# Reading a nanobody interface on an archaeal methionine–tRNA ligase

The target is the methionine–tRNA ligase of Candidatus Lokiarchaeota archaeon, possibly only one domain of it.

Target sequence: MSLKTPNNPTKFNGEFNIFFCLILSMNEKKEIISYGEFLKLDIRIGLVVEAESIPKSRNLIKVMVDLGEEEPRQILAGMAQFFKPEEFVGKKVVVLTNLKPRKMMGLWSKGMILAADVGNKPYLLSLPPEVKEEVPVGSIVR

Starting nanobody: DVQLQESGGGLVQAGGSLRLSCAASGSILSLSIIGWWRQAPGKEREFVARIALGGYIMLADSVKGRFTISIDSAENTLALQMNRLKPEDTAVYYCFAWKKGGYWGQGTQVTVSS

Structure prediction before any mutation:
Amino acid sequence: MSLKTPNNPTKFNGEFNIFFCLILSMNEKKEIISYGEFLKLDIRIGLVVEAESIPKSRNLIKVMVDLGEEEPRQILAGMAQFFKPEEFVGKKVVVLTNLKPRKMMGLWSKGMILAADVGNKPYLLSLPPEVKEEVPVGSIVR
Amino acid sequence: DVQLQESGGGLVQAGGSLRLSCAASGSILSLSIIGWWRQAPGKEREFVARIALGGYIMLADSVKGRFTISIDSAENTLALQMNRLKPEDTAVYYCFAWKKGGYWGQGTQVTVSS
């Protein structure tokens, strides 16, 4: 979608520059990292096997993710305003597994389910439908 | 609460076969995960095989091609068919289920002689 050019360039120079700088600041890309820094991330495909609301929390969903470990892993996802717990069950999701555990609402979260953030609404990342069943739980994402 | 009861363990010679069974107190198809773990004397418990929601099967590398896991929904049981057994498979085999928490059976002894 193309932007309209200003009607009066002189009038818009100062305000347009400020507005343009603010937009760039809000969309500024993060620093360039090395390949070695990226390799520190342990990202895997998981299967959501259970999900439920957390009492007294309007923002968090407790998600149990099968990552090929002995037990499913508990992850708290800040998606309750956009998703009901049952919408997670059965989905293959992308999980950052080596994030430092964090305690929230009296429960431990041992990772992060990755999502695309569009206008403050998270969209879960997943596999193309035609290959979903071919990708084992616990597969490395790189 | 889920109660699990293993059966089918015993003594078998190397190269032989055994079939373990695990009966569940509630509907086995309602469980999020059901599977088998084993523990040899002096070792930590290790994963063997499991079936997750939607029928997704996972086997430990050490048993792939030799062990098969399945659910008999009519009998409400989980089975582990163990073929070409090795002395290294000697362990107590535990049925494990996950449904809002983990549940373990009492275990059944499998001993593979040379």

Structures and outcomes here are all computed, not measured: the effects on binding are plausible, but they remain predictions. Residues are numbered sequentially along each chain, not by an antibody scheme.

## CDR2 beside V49 and V89

In the starting design, the first parent, binder residue L53 sits in CDR2 and packs on the target's V49 and V89. What happens if this greasy side chain becomes small and polar, L53->S?

The mutant comes out ahead in the prediction and becomes the parent. Yet S53 only grazes V49 and V89, so the contacts don't explain the gain. Leucine would seem the more natural partner for two valines.

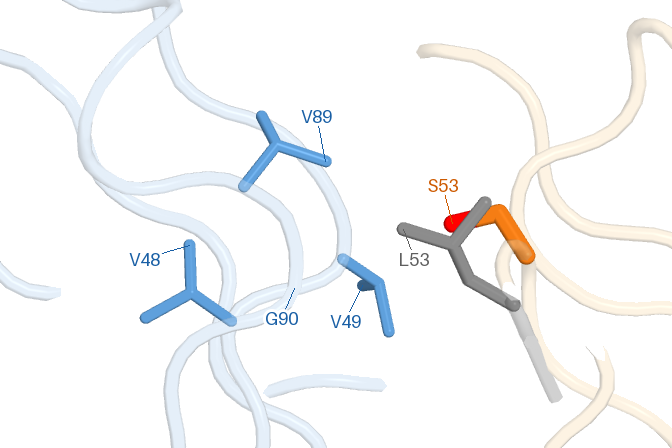
Close-up of L53->S, with the old side chain in gray, the new one in orange and target residues V48, V49, V89 and G90 in blue. Dashes in these pictures mark polar contacts in a single prediction; a bond that most other predictions lack is treated as absent in the text.

## CDR1 and CDR3 around E50

Three binder residues lie near the target's E50. S32 in CDR1 hydrogen-bonds to E50 and to the backbone of V49, and packs on both. W98 in CDR3 hydrogen-bonds to E50 and packs on E50, M64, E71 and P72. K99 makes only slight contact with E50. Can the parent absorb S32->L, W98->Y and K99->R together?

In the prediction this mutant comes out far behind, and the parent stays. The model finds no dependable placement for it, so there are no new contacts to read. One likely factor is that leucine cannot replace serine's hydrogen bonds, but the three changes can't be separated.

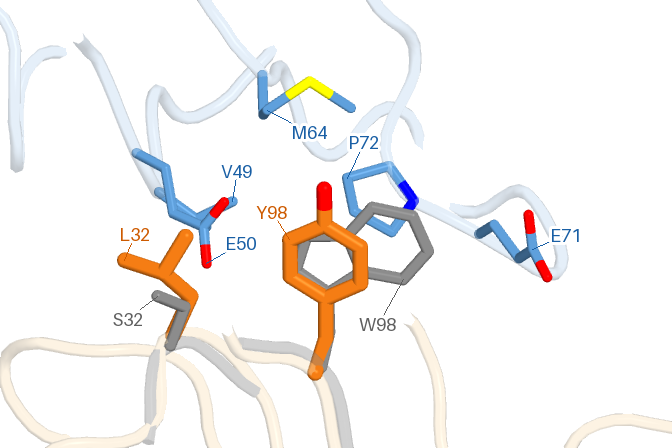
Close-up of S32->L and W98->Y, laid onto the earlier design's pose, near V49, E50, M64, E71 and P72.

## CDR2 between L47, K92 and V137

In the parent, Y56 packs on the target's L47, M58 lightly touches G68 and V137, and F96 in CDR3 lightly touches E70 and E71. How does a mutant with Y56->D, M58->L and F96->Y compare?

It comes out ahead in the prediction, and all three changes are carried forward. D56 still packs on L47 and adds a salt bridge with K92, L58 packs on V137, and Y96 remains a light contact, now reaching P72 too. The opposite charges of D56 and K92 probably help, though the gain belongs to the group.

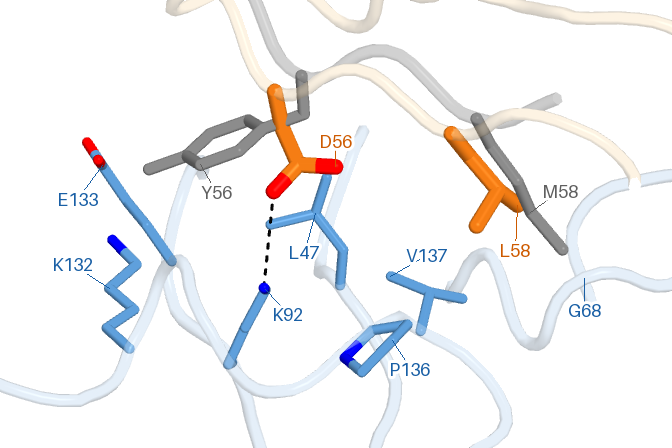
Close-up of Y56->D and M58->L, with L47, G68, K92, K132, E133, P136 and V137 drawn.

D56 now packs on L47 and pairs with K92. Would an aromatic ring serve as well there, in a mutant whose only change is D56->F?

Far behind is where it comes out in the prediction, so D56 stays. F56 packs on both L47 and K92, but the salt bridge is gone. Since this change stands alone, the result is its own, and the lost charge pairing is the likely reason.

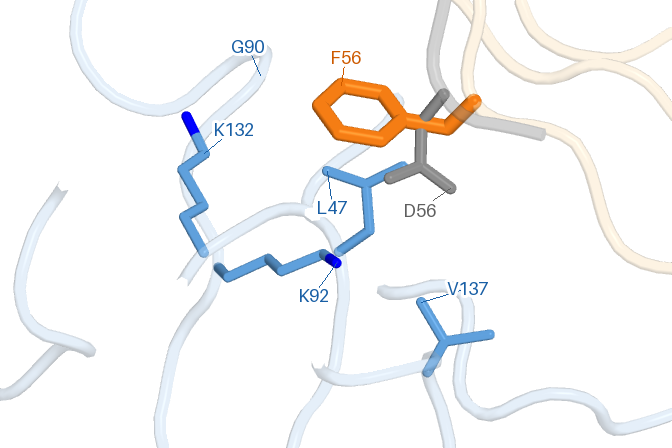
Close-up of D56->F, with L47, G90, K92, K132 and V137 drawn.

Suppose D56->F is joined by R50->H. In the parent, R50, also in CDR2, forms a salt bridge with the target's D66. Does the pair fare differently?

The mutant again comes out far behind the parent, this time without a pose that can be trusted. F56 alone was already costly, probably because it cannot pair with K92, so this says little about H50.

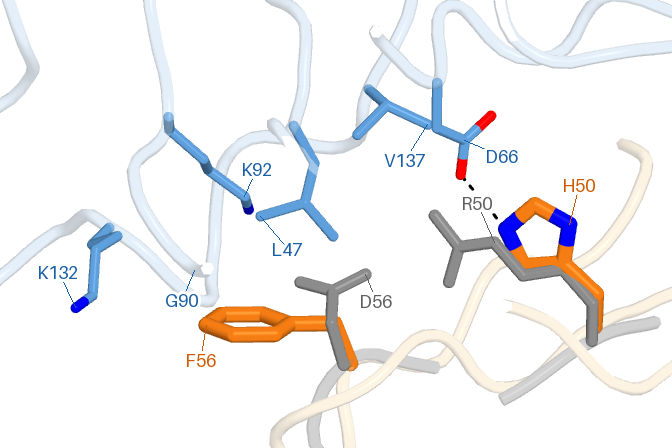
Close-up of R50->H and D56->F, with L47, D66, G90, K92, K132 and V137 drawn.

Now D56->F comes with S53->L and G102->K. The parent's S53 grazes V49 and V89, while G102 in CDR3 has no steady contact with the target. Can the two added side chains make up for losing D56?

Not fully: the mutant comes out behind in the prediction, though not as far as with F56 alone. L53 packs on V49 and V89, K102 packs on E71 and forms a salt bridge with it, and R50 gains a hydrogen bond to the backbone of E69. Against that, F56 has no salt bridge with K92, I33 no longer packs on V49, and L58 no longer packs on V137. The missing K92 pairing may again weigh most.

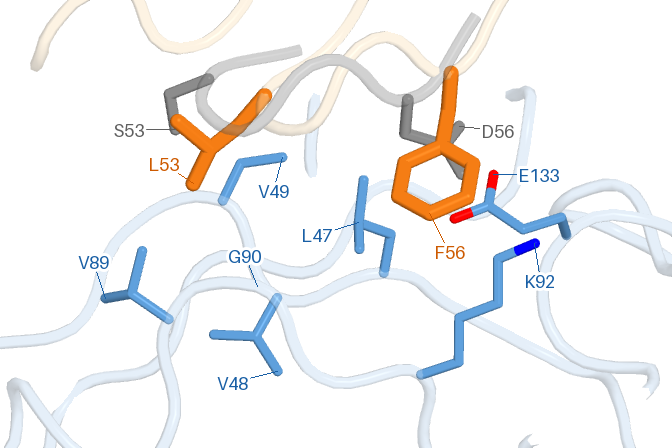
Close-up of S53->L and D56->F, with L47, V48, V49, V89, G90, K92 and E133 drawn.

## CDR1 against V49 and E50

The parent still has S32, bonded to E50 and to the backbone of V49, and K99, which makes slight contact with E50. What if S32->R and K99->H are made together?

The prediction puts this mutant far behind, again with no reliable pose. Arginine is much bulkier than serine, which may be the trouble where S32 packs closely on V49 and E50, but K99->H could share the blame.

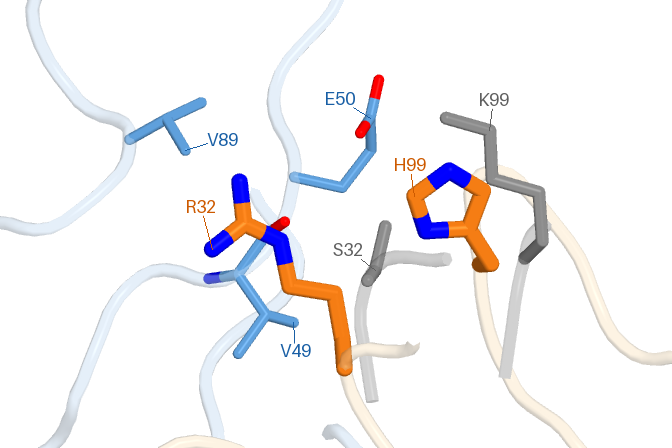
Close-up of S32->R and K99->H, with V49, E50 and V89 drawn.

## From D66 to the acidic pair E70 and E71

Three changes meet here on a parent that keeps D56: R50->H, S53->L and G102->K. R50 has its salt bridge with D66, S53 grazes V49 and V89, and G102 touches nothing steadily. Is this a better mix?

Yes, it comes out ahead in the prediction and becomes the parent. H50 hydrogen-bonds to D66, L53 packs on V89, and K102 forms salt bridges with E70 and E71, while I33 loses its packing on V49. A positive charge facing two acids is a likely source of the gain, but no mutant isolates it.

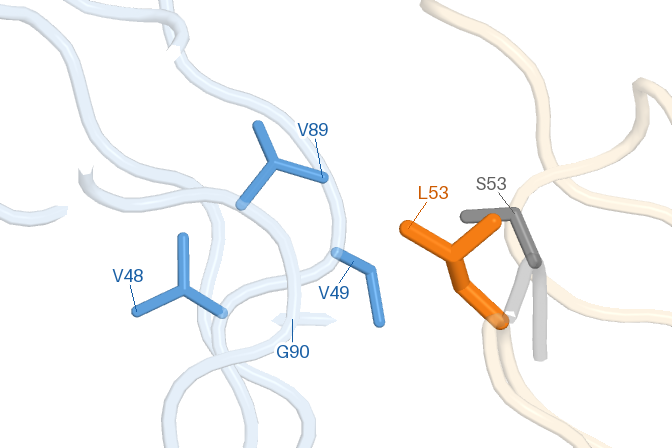
Close-up of S53->L, with V48, V49, V89 and G90 drawn.

In this parent, I33 in CDR1 packs on D66 and P72, L58 packs on V137, and K102 bridges to E70 and E71. What do I33->K, L58->Q and K102->Y do together?

They leave the mutant far behind in the prediction, without a settled pose. Tyrosine has no positive charge to offer E70 and E71, which probably hurts, but the other two changes may matter as much.

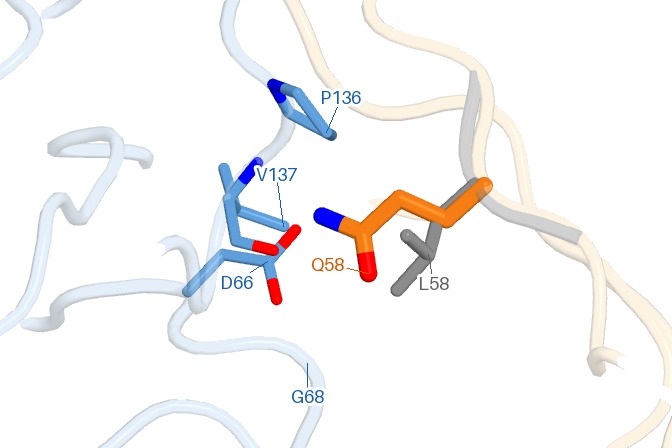
Close-up of L58->Q, laid onto the earlier design's pose, with D66, G68, P136 and V137 drawn.

Next come W98->M, K100->N and K102->R. W98 hydrogen-bonds to E50 and packs on M64, E71 and P72; K100's backbone hydrogen-bonds to E50; K102 bridges to E70 and E71. Is this CDR3 still good enough?

By the prediction, no: the mutant comes out far behind. M98 packs on M64 and P72 only, N100 keeps the backbone bond, and R102 bridges to E71 alone. Elsewhere, H50 loses its bond to D66, while F47, D56 and L58 gain some packing. Methionine lacks tryptophan's broad aromatic surface, a plausible part of the loss.

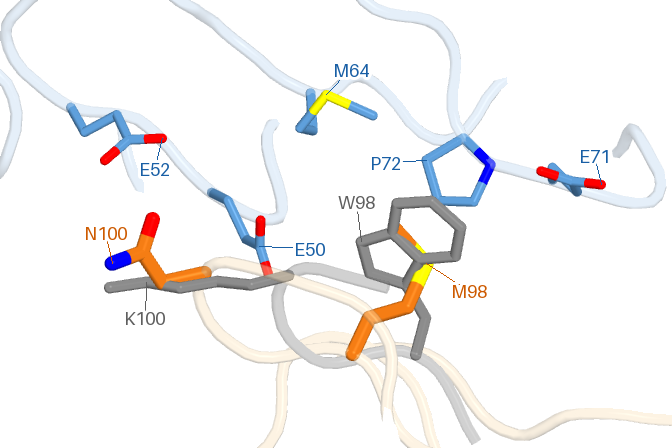
Close-up of W98->M and K100->N, with E50, E52, M64, E71 and P72 drawn.

## CDR1 and CDR2 near V49

S32 bonds to E50 and to the backbone of V49. Asparagine is also polar and uncharged, but larger. Does S32->N alone keep pace with the parent?

It comes out behind in the prediction, though not by the widest margin. N32 keeps the hydrogen bond to E50 but loses both contacts with V49, which may explain the drop even though W37 and W104 gain packing on E69 and E70.

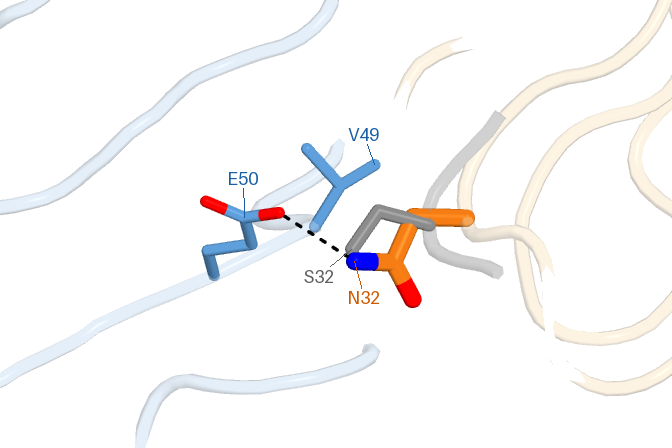
Close-up of S32->N, with V49 and E50 drawn.

In CDR2, A52 lightly touches L47, V49 and D66, L53 packs on V89, and D56 packs on L47 and pairs with K92. Will A52->Q, L53->Q and D56->N together hold the site?

This mutant comes out far behind in the prediction, and its pose is not dependable. Neutral asparagine cannot form the salt bridge with K92, a likely part of the problem, but the glutamines are not cleared.

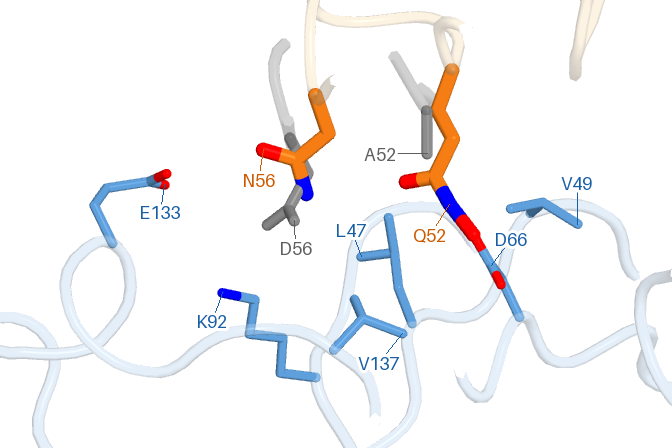
Close-up of A52->Q and D56->N, with L47, V49, D66, K92, E133 and V137 drawn.

S32->N returns, now with G55->T. The parent's G55, also in CDR2, has no steady contact with the target. Can a change at such a position matter?

Here it seems to: the mutant comes out ahead in the prediction, and both changes are kept. N32 now hydrogen-bonds to the backbone of V49 and packs on V49, while K100 trades its backbone bond for a salt bridge with E50. W98 loses its hydrogen bond to E50 but packs on it. N32 alone fell behind, so T55 makes the difference in its company. T55 itself still touches nothing steadily, and the contacts don't show how it helps.

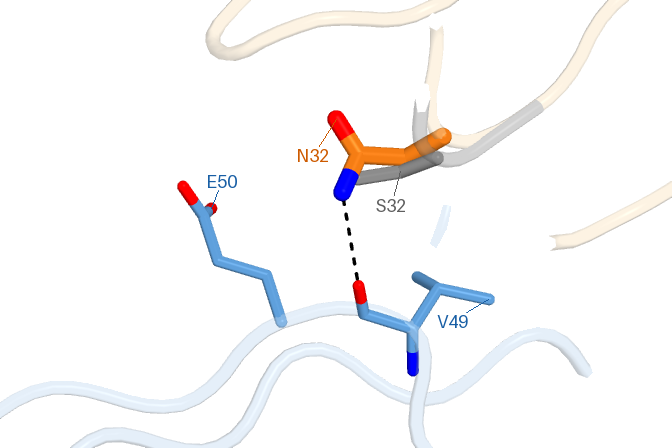
Close-up of S32->N, with V49 and E50 drawn.

## CDR2 at V137, and its neighbors

The new parent's L58 packs on V137. Does a larger, aromatic side chain improve on it, with L58->F as the only change?

It comes out far behind in the prediction, although F58 still packs on V137. N32, I33 and W98 gain contacts, but K100 loses its salt bridge with E50, and K102 its packing on E70. Phenylalanine's extra bulk may disturb the fit.

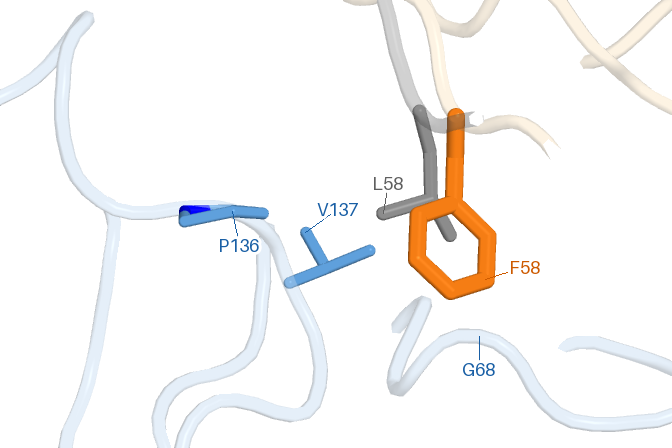
Close-up of L58->F, with G68, P136 and V137 drawn.

What about tyrosine at the same place, L58->Y, alongside I33->V? The parent's I33 packs on D66 and P72.

That mutant, too, comes out far behind. Y58 packs on G68, P136 and V137, more than leucine does, yet K100 again loses its salt bridge with E50. V33 packs on V49 instead of D66 and P72. A bulky ring at 58 is again a plausible cause, with V33 a possible contributor.

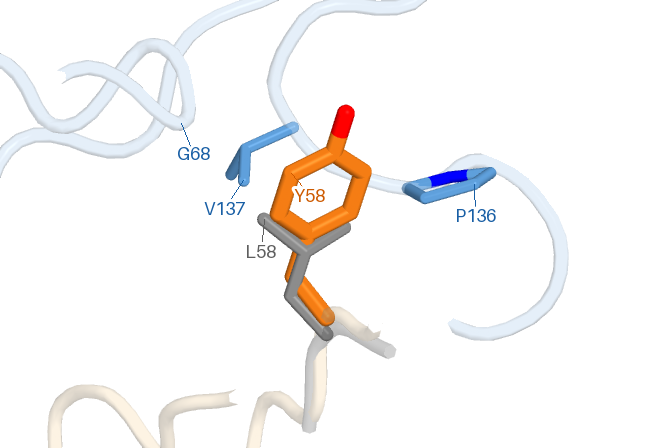
Close-up of L58->Y, with G68, P136 and V137 drawn.

Finally, take I33->R, D56->W and W98->K together. I33 packs on D66 and P72, D56 packs on L47 and pairs with K92, and W98 packs on E50, M64 and P72. Does the parent gain from the exchange?

The prediction places the mutant far behind, with no trustworthy pose. Tryptophan at 56 cannot pair with K92, which probably contributes, but the shares can't be divided.

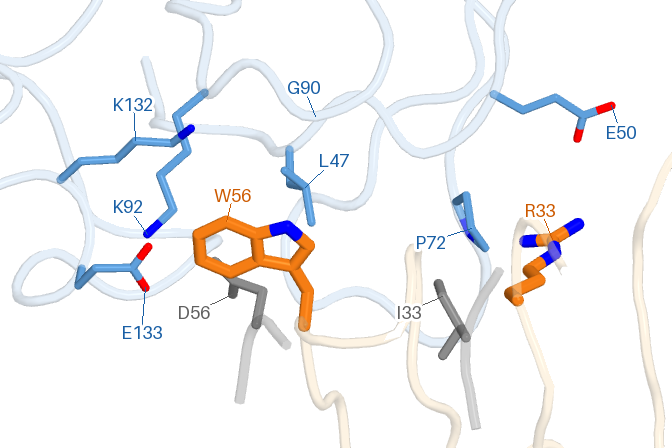
Close-up of I33->R and D56->W, with L47, E50, P72, G90, K92, K132 and E133 drawn.

The last parent is therefore the overall best, and is predicted to come out far ahead of the starting design. It carries S32->N, R50->H, G55->T, Y56->D, M58->L, F96->Y and G102->K, with leucine back at 53.

Final nanobody: DVQLQESGGGLVQAGGSLRLSCAASGSILSLNIIGWWRQAPGKEREFVAHIALGTDILLADSVKGRFTISIDSAENTLALQMNRLKPEDTAVYYCYAWKKGKYWGQGTQVTVSS

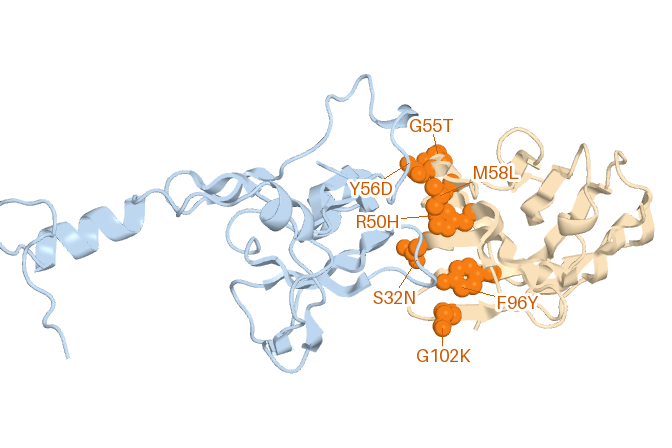
The whole final complex, with the target in pale blue, the binder in pale orange and the side chains that differ from the start as orange spheres.

## What this target wants from a binder

The predictions favor a binder that matches charge to charge and keeps its greasy contacts modest in size. Position 56 should be an acid that pairs with K92: phenylalanine alone fell far behind, and mutants with asparagine or tryptophan there did too. Position 58 favors leucine against V137, while phenylalanine alone was costly.

Around the target's acids, lysine suits 100 and 102, facing E50, E52, E70 and E71, and H50 can hydrogen-bond to D66. Tryptophan at 98 and isoleucine at 33 were kept throughout. Every mutant that replaced either fell far behind, but always with other changes present.

Position 32 favors a small or medium polar residue that reaches the backbone of V49, and asparagine there did well only with T55. Position 53 is unsettled, since both serine and leucine appeared in mutants that came out ahead. What to avoid, then, is an aromatic ring at 56 or 58, and, less certainly, the loss of tryptophan at 98 or of lysine at 102.